Designing a nanobody against a helix-turn-helix regulator

An aspartate sits in a loop just past a helix, offering a negative charge beside a stretch of valine and leucine. It marks the site considered here, on a helix-turn-helix transcriptional regulator from Paenibacillus; the sequence may cover just one domain.

Target: MNNNDDKGYTGVRIKEARELKRLAQEQVAVLVDTSVRHYQRIEAGQDIPNVILALEICRVLEIDPRDVEEWQDSSKRPRRRRSLE

Starting nanobody: QVQLQESGGGLVQAGGSLRLSCAASEHDPSIRAVGWFRQAPGKEREFVAAISVTYLNAYYADSVKGRFTISRDNAKRTQYLQMSSLKPEDTAVYYCAARLGGVRAGPRGFYSYWGQGTQVTVSS

Here is the predicted structure of the unmutated complex.
């Protein structure tokens, strides 16, 4: 059994929070003023936003940044790709 | 104190076009997005379109997608709503609005600055 089956205790994924609010990725990107591509990478765990953008995303999605699974310790984030620069 | 001033409303025949403008009285670096809302008599105010100020991404309500285009001229602190293929159900007061970020931001969907509105009437 993986940890995803225990949802509801701690942790939140950005994608699930956005879908619960019925927001498109494009809507969030407009609300926080970032490119759609950058937001998509953040949501996929491929980029970590700076603190300002992280707080804006969490305000829009009404989540606590301390609970965001994509931003936990390095063992929970995808490895950085060299081709992305 | 940013004040938003709409212009360009009026009476137009169905199938016609109209361009709304909204200018801000001064620069506010906290503004993240600007947008348009509308309210028909007896109905709740509804979202129409929004555009971000740096990346100029736009999104639209389903009811106007393909017919309306939002754009922004940052040098003039002005956003525009180009409305085409207008229908009688587009008749409403159109309000421009600005969403702030940072410590001055409100919750999801909250816009801090609002214009007084401009009437758009589409005759059948």
């Amino acid at each position: 059994m993986n940890n995803n089956d225990d949802k509801g205790y701690t942790g939140v994924r950005i994608k699930e929070a956005r879908e619960l609010k019925r927001l498109a990725q494009e809507q969030v990107a407009v609300l926080v003023d970032t490119s759609v591509r950058h937001y998509q990478r953040i949501e996929a765990g491929q980029d970590i936003p700076n603190v300002i953008l992280a707080l804006e995303i969490c305000r829009v999605l009404e989540i606590d940044p301390r609970d965001v699974e994509e931003w936990q310790d390095s063992s929970k984030r995808p490895r950085r790709r060299r081709s992305l620069e | 104190q940013v004040q938003l001033q709409e212009s360009g409303g009026g009476l137009v025949q169905a199938g016609g076009s109209l361009r709304l403008s909204c200018a801000a009285s001064e620069h506010d670096p906290s503004i993240r997005a600007v947008g348009w809302f509308r309210q028909a008599p007896g109905k709740e105010r509804e979202f129409v379109a929004a555009i971000s100020v740096t990346y100029l991404n736009a999104y639209y309500a389903d009811s106007v997608k393909g017919r309306f285009t939002i754009s922004r001229d940052n040098a003039k602190r002005t956003q525009y709503l180009q409305m085409s293929s207008l229908k009688p159900e587009d008749t409403a007061v159109y309000y421009c609005a600005a969403r702030l970020g940072g410590v001055r931001a409100g919750p999801r969907g909250f816009y801090s600055y609002w214009g007084q509105g401009t009437q758009v009437t589409v005759s059948s």

All structures and binding effects described here are computed, and none is measured. Numbering runs sequentially along each chain and follows no antibody scheme.

At the start, the nanobody's CDR2 loop surrounds that aspartate, target Asp33. CDR1 reaches target Val30, Asp33 and Glu56, while CDR3 extends from target Leu31 to Arg59 and Val60. Each trial swaps nanobody residues in the best design so far.

Problem: Arg32 forms a salt bridge with target Glu56, Ser52 hydrogen-bonds to target Asp33, and Val53 grazes that aspartate. What follows from changing arginine 32 to tyrosine, serine 52 to lysine and valine 53 to arginine?

Solution: Predicted affinity falls sharply, and no reliable binding geometry emerges. Positive charge near an aspartate looks attractive, but long side chains may not fit where serine does.

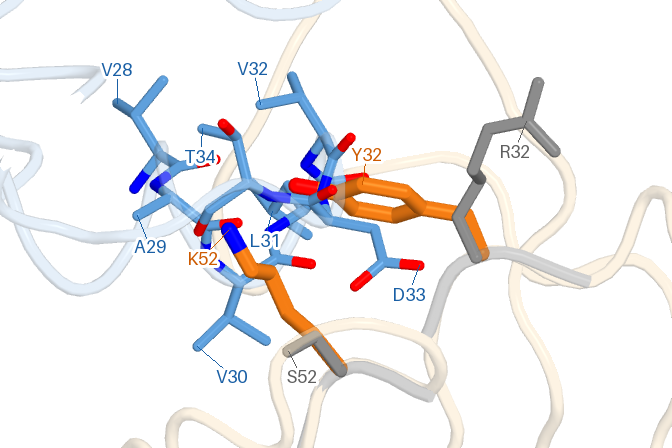
Arginine 32 to tyrosine and serine 52 to lysine, overlaid on the earlier pose near target Val30 and Asp33, with old side chains gray, new ones orange and target residues blue. Throughout, dashed lines are the polar contacts of just the one model drawn; the text counts only contacts that most of the models share.

Problem: Ala50 and Gly106 brush target Val30 and Arg59 respectively, and Tyr59 rests on target Gln27. What if we change alanine 50 to glutamate, tyrosine 59 to phenylalanine and glycine 106 to arginine?

Solution: Computed binding goes far down, and the nanobody's placement is uncertain. Two tiny residues become large and charged, which may crowd the interface.

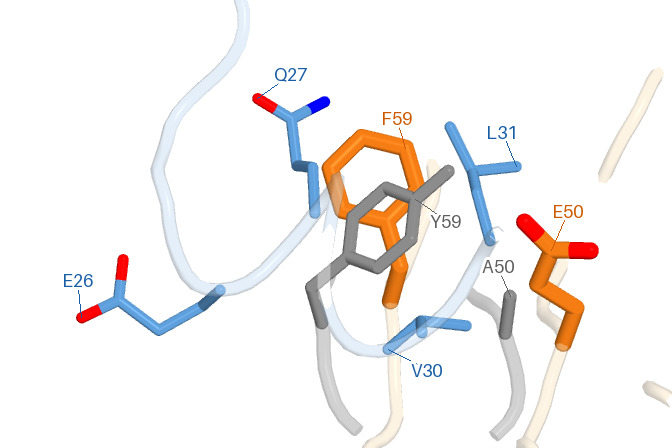
Tyrosine 59 to phenylalanine and alanine 50 to glutamate, near target Gln27 and Val30.

Problem: Ala33 sits against target Val30, which Ala58 just reaches, and Val53 skims target Asp33. How do alanine 33 to leucine, valine 53 to tyrosine and alanine 58 to tyrosine fare?

Solution: This variant is expected to be a much weaker binder. Its contacts cannot be trusted, though three larger side chains suggest a lack of room.

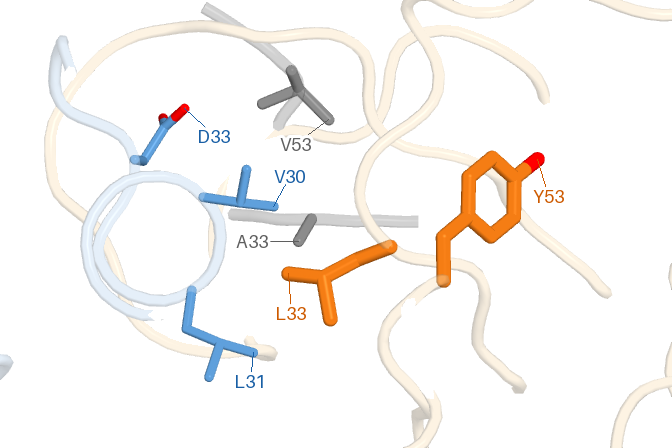
Alanine 33 to leucine and valine 53 to tyrosine, near target Val30, Leu31 and Asp33.

Problem: With Ala33 on target Val30 and Tyr59 on target Gln27, what comes of alanine 33 to serine and tyrosine 59 to asparagine?

Solution: Predicted binding is greatly reduced, with no dependable pose. Added bulk is an unlikely cause here; these positions may need their nonpolar surface.

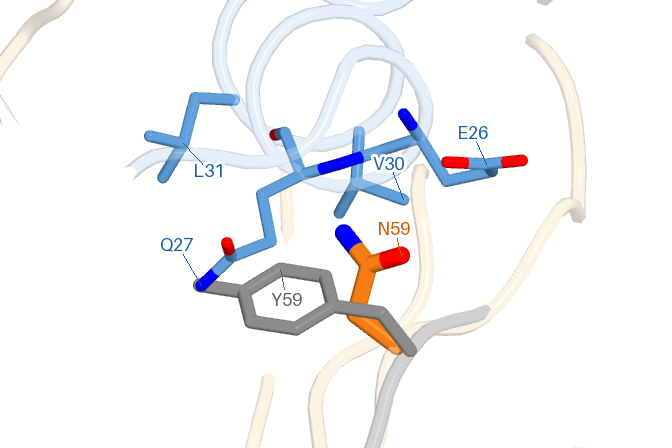
Tyrosine 59 to asparagine, overlaid on the earlier pose near target Glu26 and Gln27.

Problem: Asn57 hydrogen-bonds to the backbone of target Thr34, Arg99 lies on target Leu31, and Gly106 grazes target Arg59. What do asparagine 57 to isoleucine, arginine 99 to lysine and glycine 106 to glutamate do?

Solution: Predicted affinity is far lower, and the complex is poorly defined. Isoleucine cannot make asparagine's side-chain hydrogen bond, which is one plausible cost.

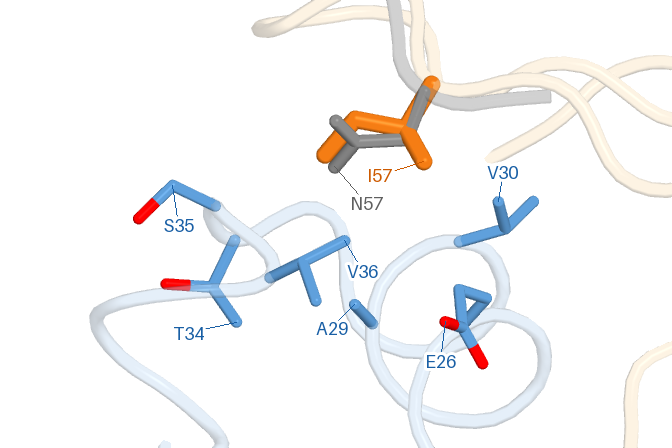
Asparagine 57 to isoleucine, overlaid on the earlier pose near target Thr34 and Ser35.

Problem: Ser52 touches target Val30 and bonds to target Asp33, while Ile51 and Gly101 scarcely meet the target. What about isoleucine 51 to valine, serine 52 to arginine and glycine 101 to serine?

Solution: Computed binding goes down steeply, leaving no credible pose. Both trials with a long basic residue at 52 fare badly, hinting that serine suits the space, though neither isolates that swap.

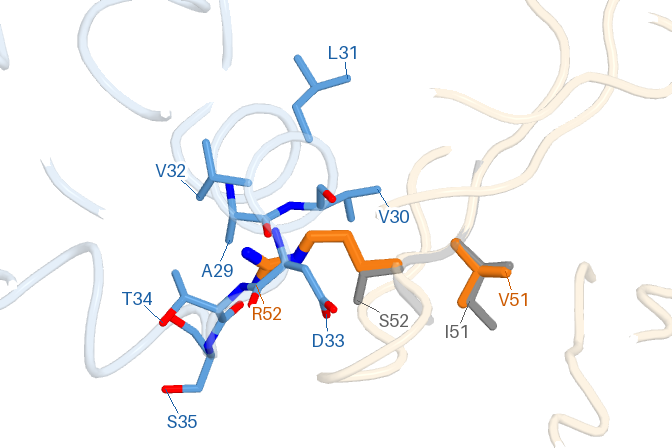
Serine 52 to arginine and isoleucine 51 to valine, overlaid on the earlier pose near target Val30 and Asp33.

Problem: Arg32 pairs with target Glu56, and the Gly102 backbone bonds to target Glu56 and Arg59. What happens with arginine 32 to tyrosine and glycine 102 to phenylalanine?

Solution: Predicted affinity falls, so the starting nanobody remains the best design so far. Tyr32 touches target Val32, Asp33 and Glu56, Phe102 leans on target Arg59, and the nanobody's Val103 gains contacts. However, the salt bridge and the backbone bond to Arg59 disappear, and Arg108 leaves target Lys21 and Leu23. These losses may outweigh the added packing.

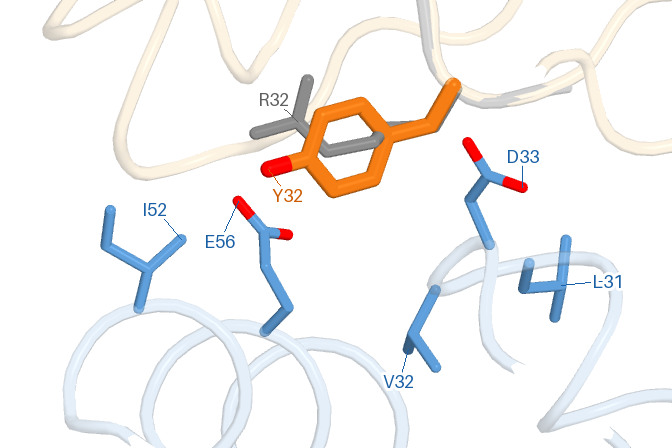
Arginine 32 to tyrosine, near target Val32, Asp33 and Glu56.

Problem: Ala58 lightly touches target Val30, and Arg99 rests on target Leu31. Where do alanine 58 to threonine and arginine 99 to tyrosine lead?

Solution: Predicted affinity rises, and both swaps carry forward. Thr58 stays marginal, while Tyr99 spans target Leu31 and Val60, a nonpolar pair that plausibly suits a ring. Arg108 again leaves target Lys21 and Leu23, so those arginine contacts appear dispensable.

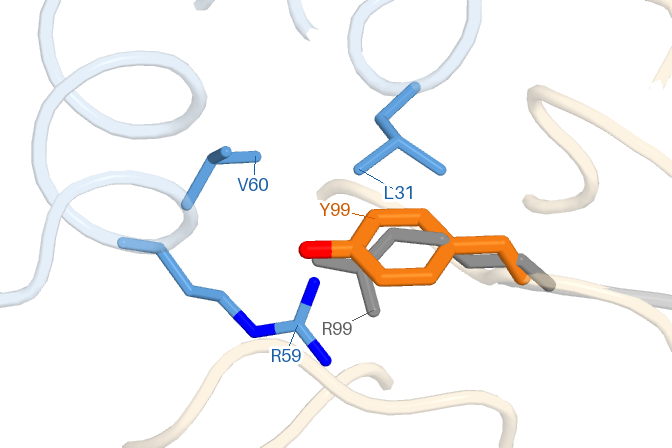
Arginine 99 to tyrosine, near target Leu31, Arg59 and Val60.

Problem: Thr54 bonds to target Asp33 through side chain and backbone, Tyr99 covers target Leu31 and Val60, and Gly101 skims target Glu56 and Arg59. What results from threonine 54 to serine, tyrosine 99 to arginine and glycine 101 to leucine?

Solution: Predicted binding is improved, and all three swaps are kept. Ser54 retains both bonds, and Leu101 lies against target Glu56. The restored Arg99 bonds to the backbone of target Leu31 and takes over the Glu56 salt bridge from Arg32, while Phe110 settles onto target Leu23 and Leu31. Arginine's value at 99 seems to depend on its neighbors.

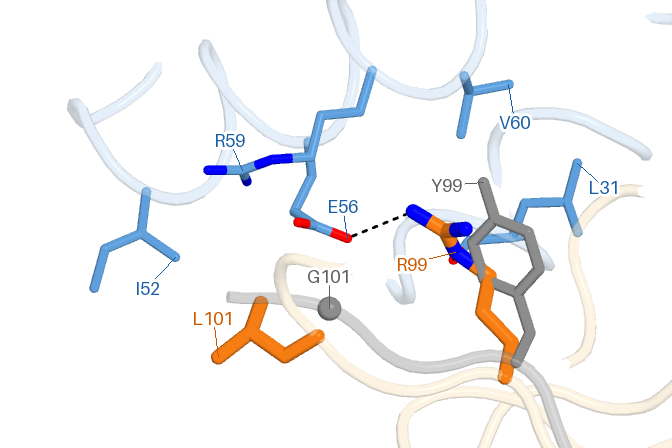
Tyrosine 99 to arginine and glycine 101 to leucine, near target Leu31 and Glu56.

Problem: Tyr59 now lies across target Ala24, Glu26 and Gln27, and Phe110 across target Leu23, Leu31 and Val60. How do tyrosine 59 to proline and phenylalanine 110 to valine compare?

Solution: Predicted affinity is much lower. Pro59 touches target Glu26 and Val30, Val110 misses target Leu23, and Ser54 and Tyr55 lose their backbone bonds to target Asp33. Removing the rings may shift CDR2 out of position.

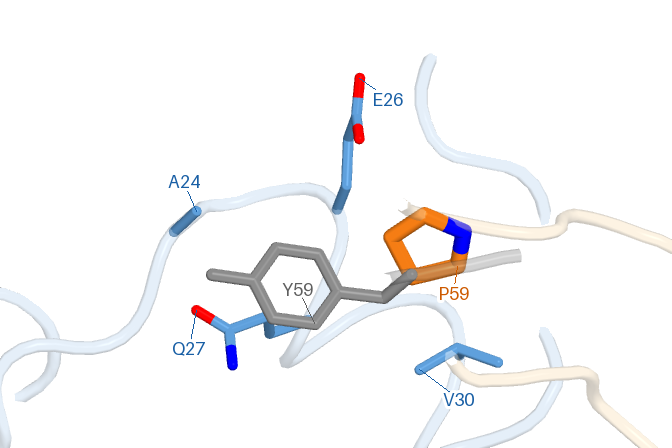
Tyrosine 59 to proline, near target Ala24, Glu26, Gln27 and Val30.

Problem: Ile51 grazes target Val30, Asn57 bonds to target Thr34, and Tyr59 covers target Ala24, Glu26 and Gln27. What follows from isoleucine 51 to leucine, asparagine 57 to tyrosine and tyrosine 59 to valine?

Solution: The result is expected to be a far weaker binder. Leu51 remains peripheral, Tyr57 touches target Thr34 and Ser35 without the hydrogen bond, and Val59 trades target Ala24 for Val30. The missing bond and the missing ring at 59 could both matter.

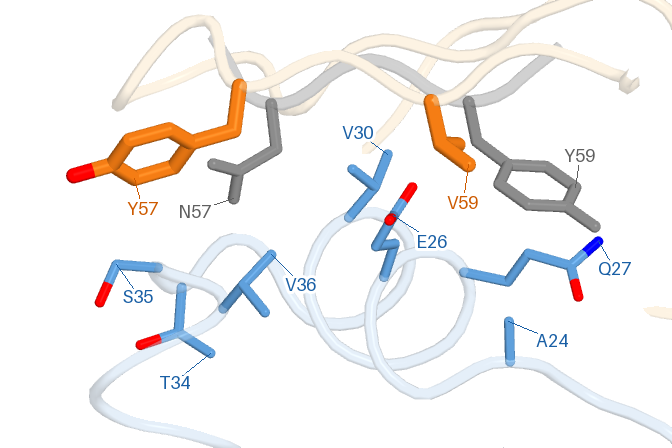
Tyrosine 59 to valine and asparagine 57 to tyrosine, near target Gln27, Thr34 and Ser35.

Problem: The side chains of Ser54 and Asn57 hydrogen-bond to target Asp33 and Thr34 respectively. What is the effect of serine 54 to glycine and asparagine 57 to isoleucine?

Solution: Computed binding goes down. Gly54 keeps only the backbone bond, and Ile57 rests on target Val30 and Ser35. Nonpolar contact apparently does not repay the lost hydrogen bonds.

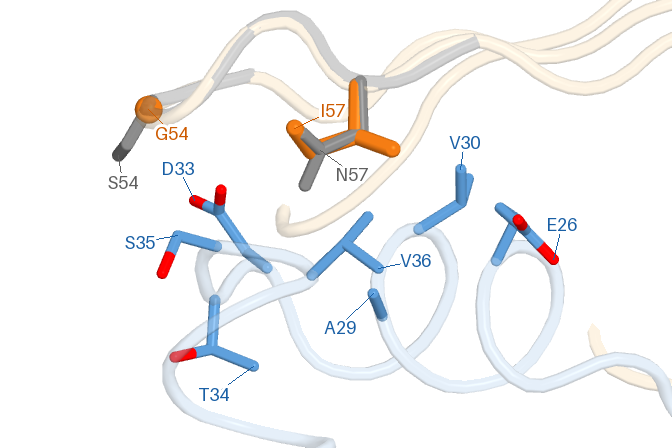
Asparagine 57 to isoleucine and serine 54 to glycine, near target Asp33, Thr34 and Ser35.

Problem: Arg32 now pairs with target Asp33, Ala33 meets target Val30, and the Gly102 backbone bonds to target Glu56 and Arg59. What about arginine 32 to asparagine, alanine 33 to tryptophan and glycine 102 to aspartate?

Solution: Predicted binding is severely reduced, and no arrangement is convincing. Tryptophan may be too large, and the other swaps make the nanobody more negative near two acidic target residues.

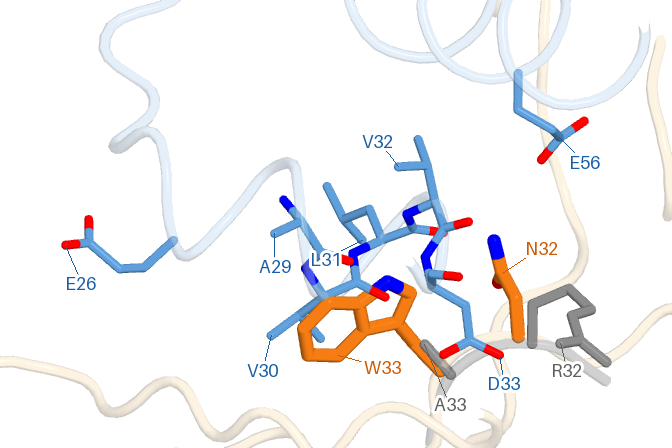
Alanine 33 to tryptophan and arginine 32 to asparagine, overlaid on the earlier pose near target Val30, Asp33 and Glu56.

Problem: Ile51, Val53 and Val103 only brush the target, near its Val30, Asp33 and Arg59 respectively. What comes of isoleucine 51 to tyrosine, valine 53 to lysine and valine 103 to tyrosine?

Solution: Predicted affinity falls a long way, with no trustworthy contacts to explain it. A residue that hardly meets the target may still lack room to grow.

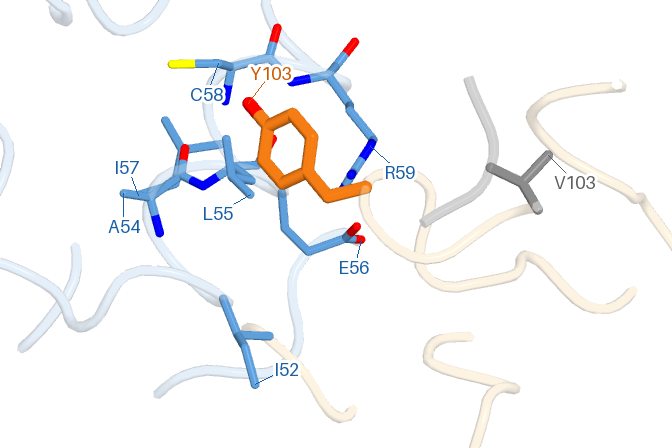
Valine 103 to tyrosine, overlaid on the earlier pose near target Leu55, Glu56 and Arg59.

Problem: Val103 skims target Glu56 and Arg59, Arg108 has no lasting target contact, and Phe110 covers target Leu23, Leu31 and Val60. How do valine 103 to alanine, arginine 108 to asparagine and phenylalanine 110 to tryptophan fare?

Solution: Computed binding goes up, making this the best design so far. Trp110 keeps phenylalanine's contacts, reaches target Lys21 and hydrogen-bonds to the backbone of target Val60. Ala103 hardly meets the target, and Asn108 has no steady partner. The broader ring with its NH donor is a likely contributor, though it is not tested alone. The gain comes despite Gly102 losing its bond to target Arg59, and the nanobody's Arg104 approaching that like charge.

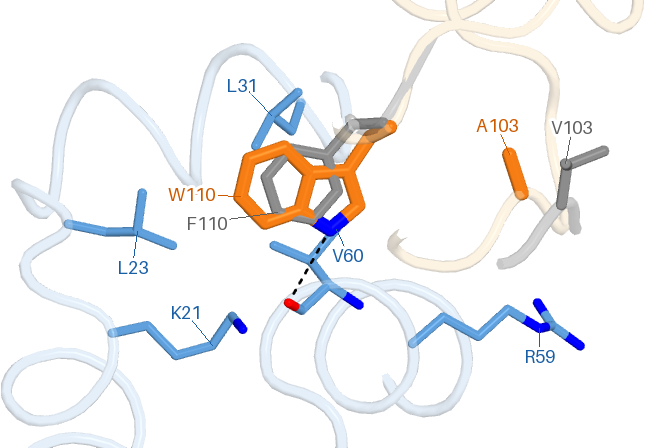
Phenylalanine 110 to tryptophan and valine 103 to alanine, near target Lys21, Leu23, Leu31, Arg59 and Val60.

Problem: Val53 grazes target Asp33, the Gly102 backbone bonds to target Glu56, and Tyr111 sits on target Leu31. What do valine 53 to threonine, glycine 102 to tyrosine and tyrosine 111 to phenylalanine do?

Solution: Predicted affinity is lower, and the swaps are dropped. Thr53 adds a hydrogen bond to target Asp33, Tyr102 adds contact with target Arg59, and Phe111 stays on target Leu31, so the contacts do not explain the decline. Both trials with a ring at 102 lose ground, perhaps because the loop needs glycine's flexibility.

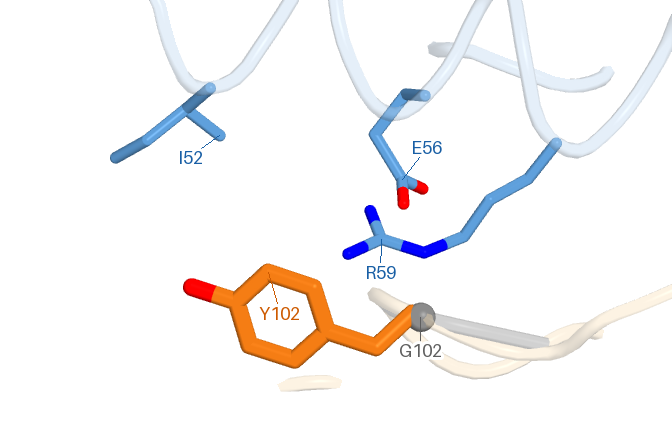
Glycine 102 to tyrosine, near target Ile52, Glu56 and Arg59.

The best design overall is expected to be a much stronger binder than the start. It carries threonine 54 to serine, alanine 58 to threonine, glycine 101 to leucine, valine 103 to alanine, arginine 108 to asparagine and phenylalanine 110 to tryptophan.

Final nanobody: QVQLQESGGGLVQAGGSLRLSCAASEHDPSIRAVGWFRQAPGKEREFVAAISVSYLNTYYADSVKGRFTISRDNAKRTQYLQMSSLKPEDTAVYYCAARLLGARAGPNGWYSYWGQGTQVTVSS

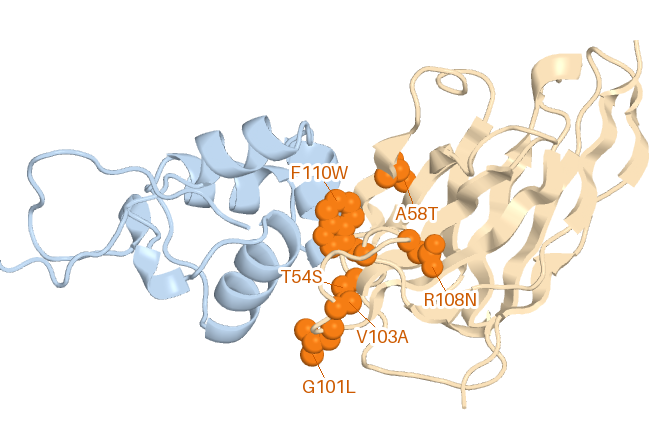
The final complex, with the target pale blue, the nanobody pale orange and side chains that differ from the start as orange spheres.

What, then, does this target want? Around target Asp33 and Thr34, the predictions favor compact hydrogen-bonding side chains, the nanobody's Ser52, Ser54 and Asn57, supported by the Tyr55 backbone. They also favor keeping Arg32 near target Asp33, a small Ala33 against target Val30, and Tyr59 over target Ala24, Glu26 and Gln27.

In CDR3, they favor a broad aromatic, Trp110, on target Leu23, Leu31 and Val60, with Tyr111 alongside. Target Glu56 is met by the charge of Arg99, the nonpolar side chain of Leu101 and the backbone of Gly102.

The predictions disfavor designs with long or bulky residues at nanobody positions 33, 52 and 53, a replacement for glycine at 102, no hydrogen bond at 57, or no ring at 59 and 110. Because the swaps come in groups, each of these preferences remains an inference.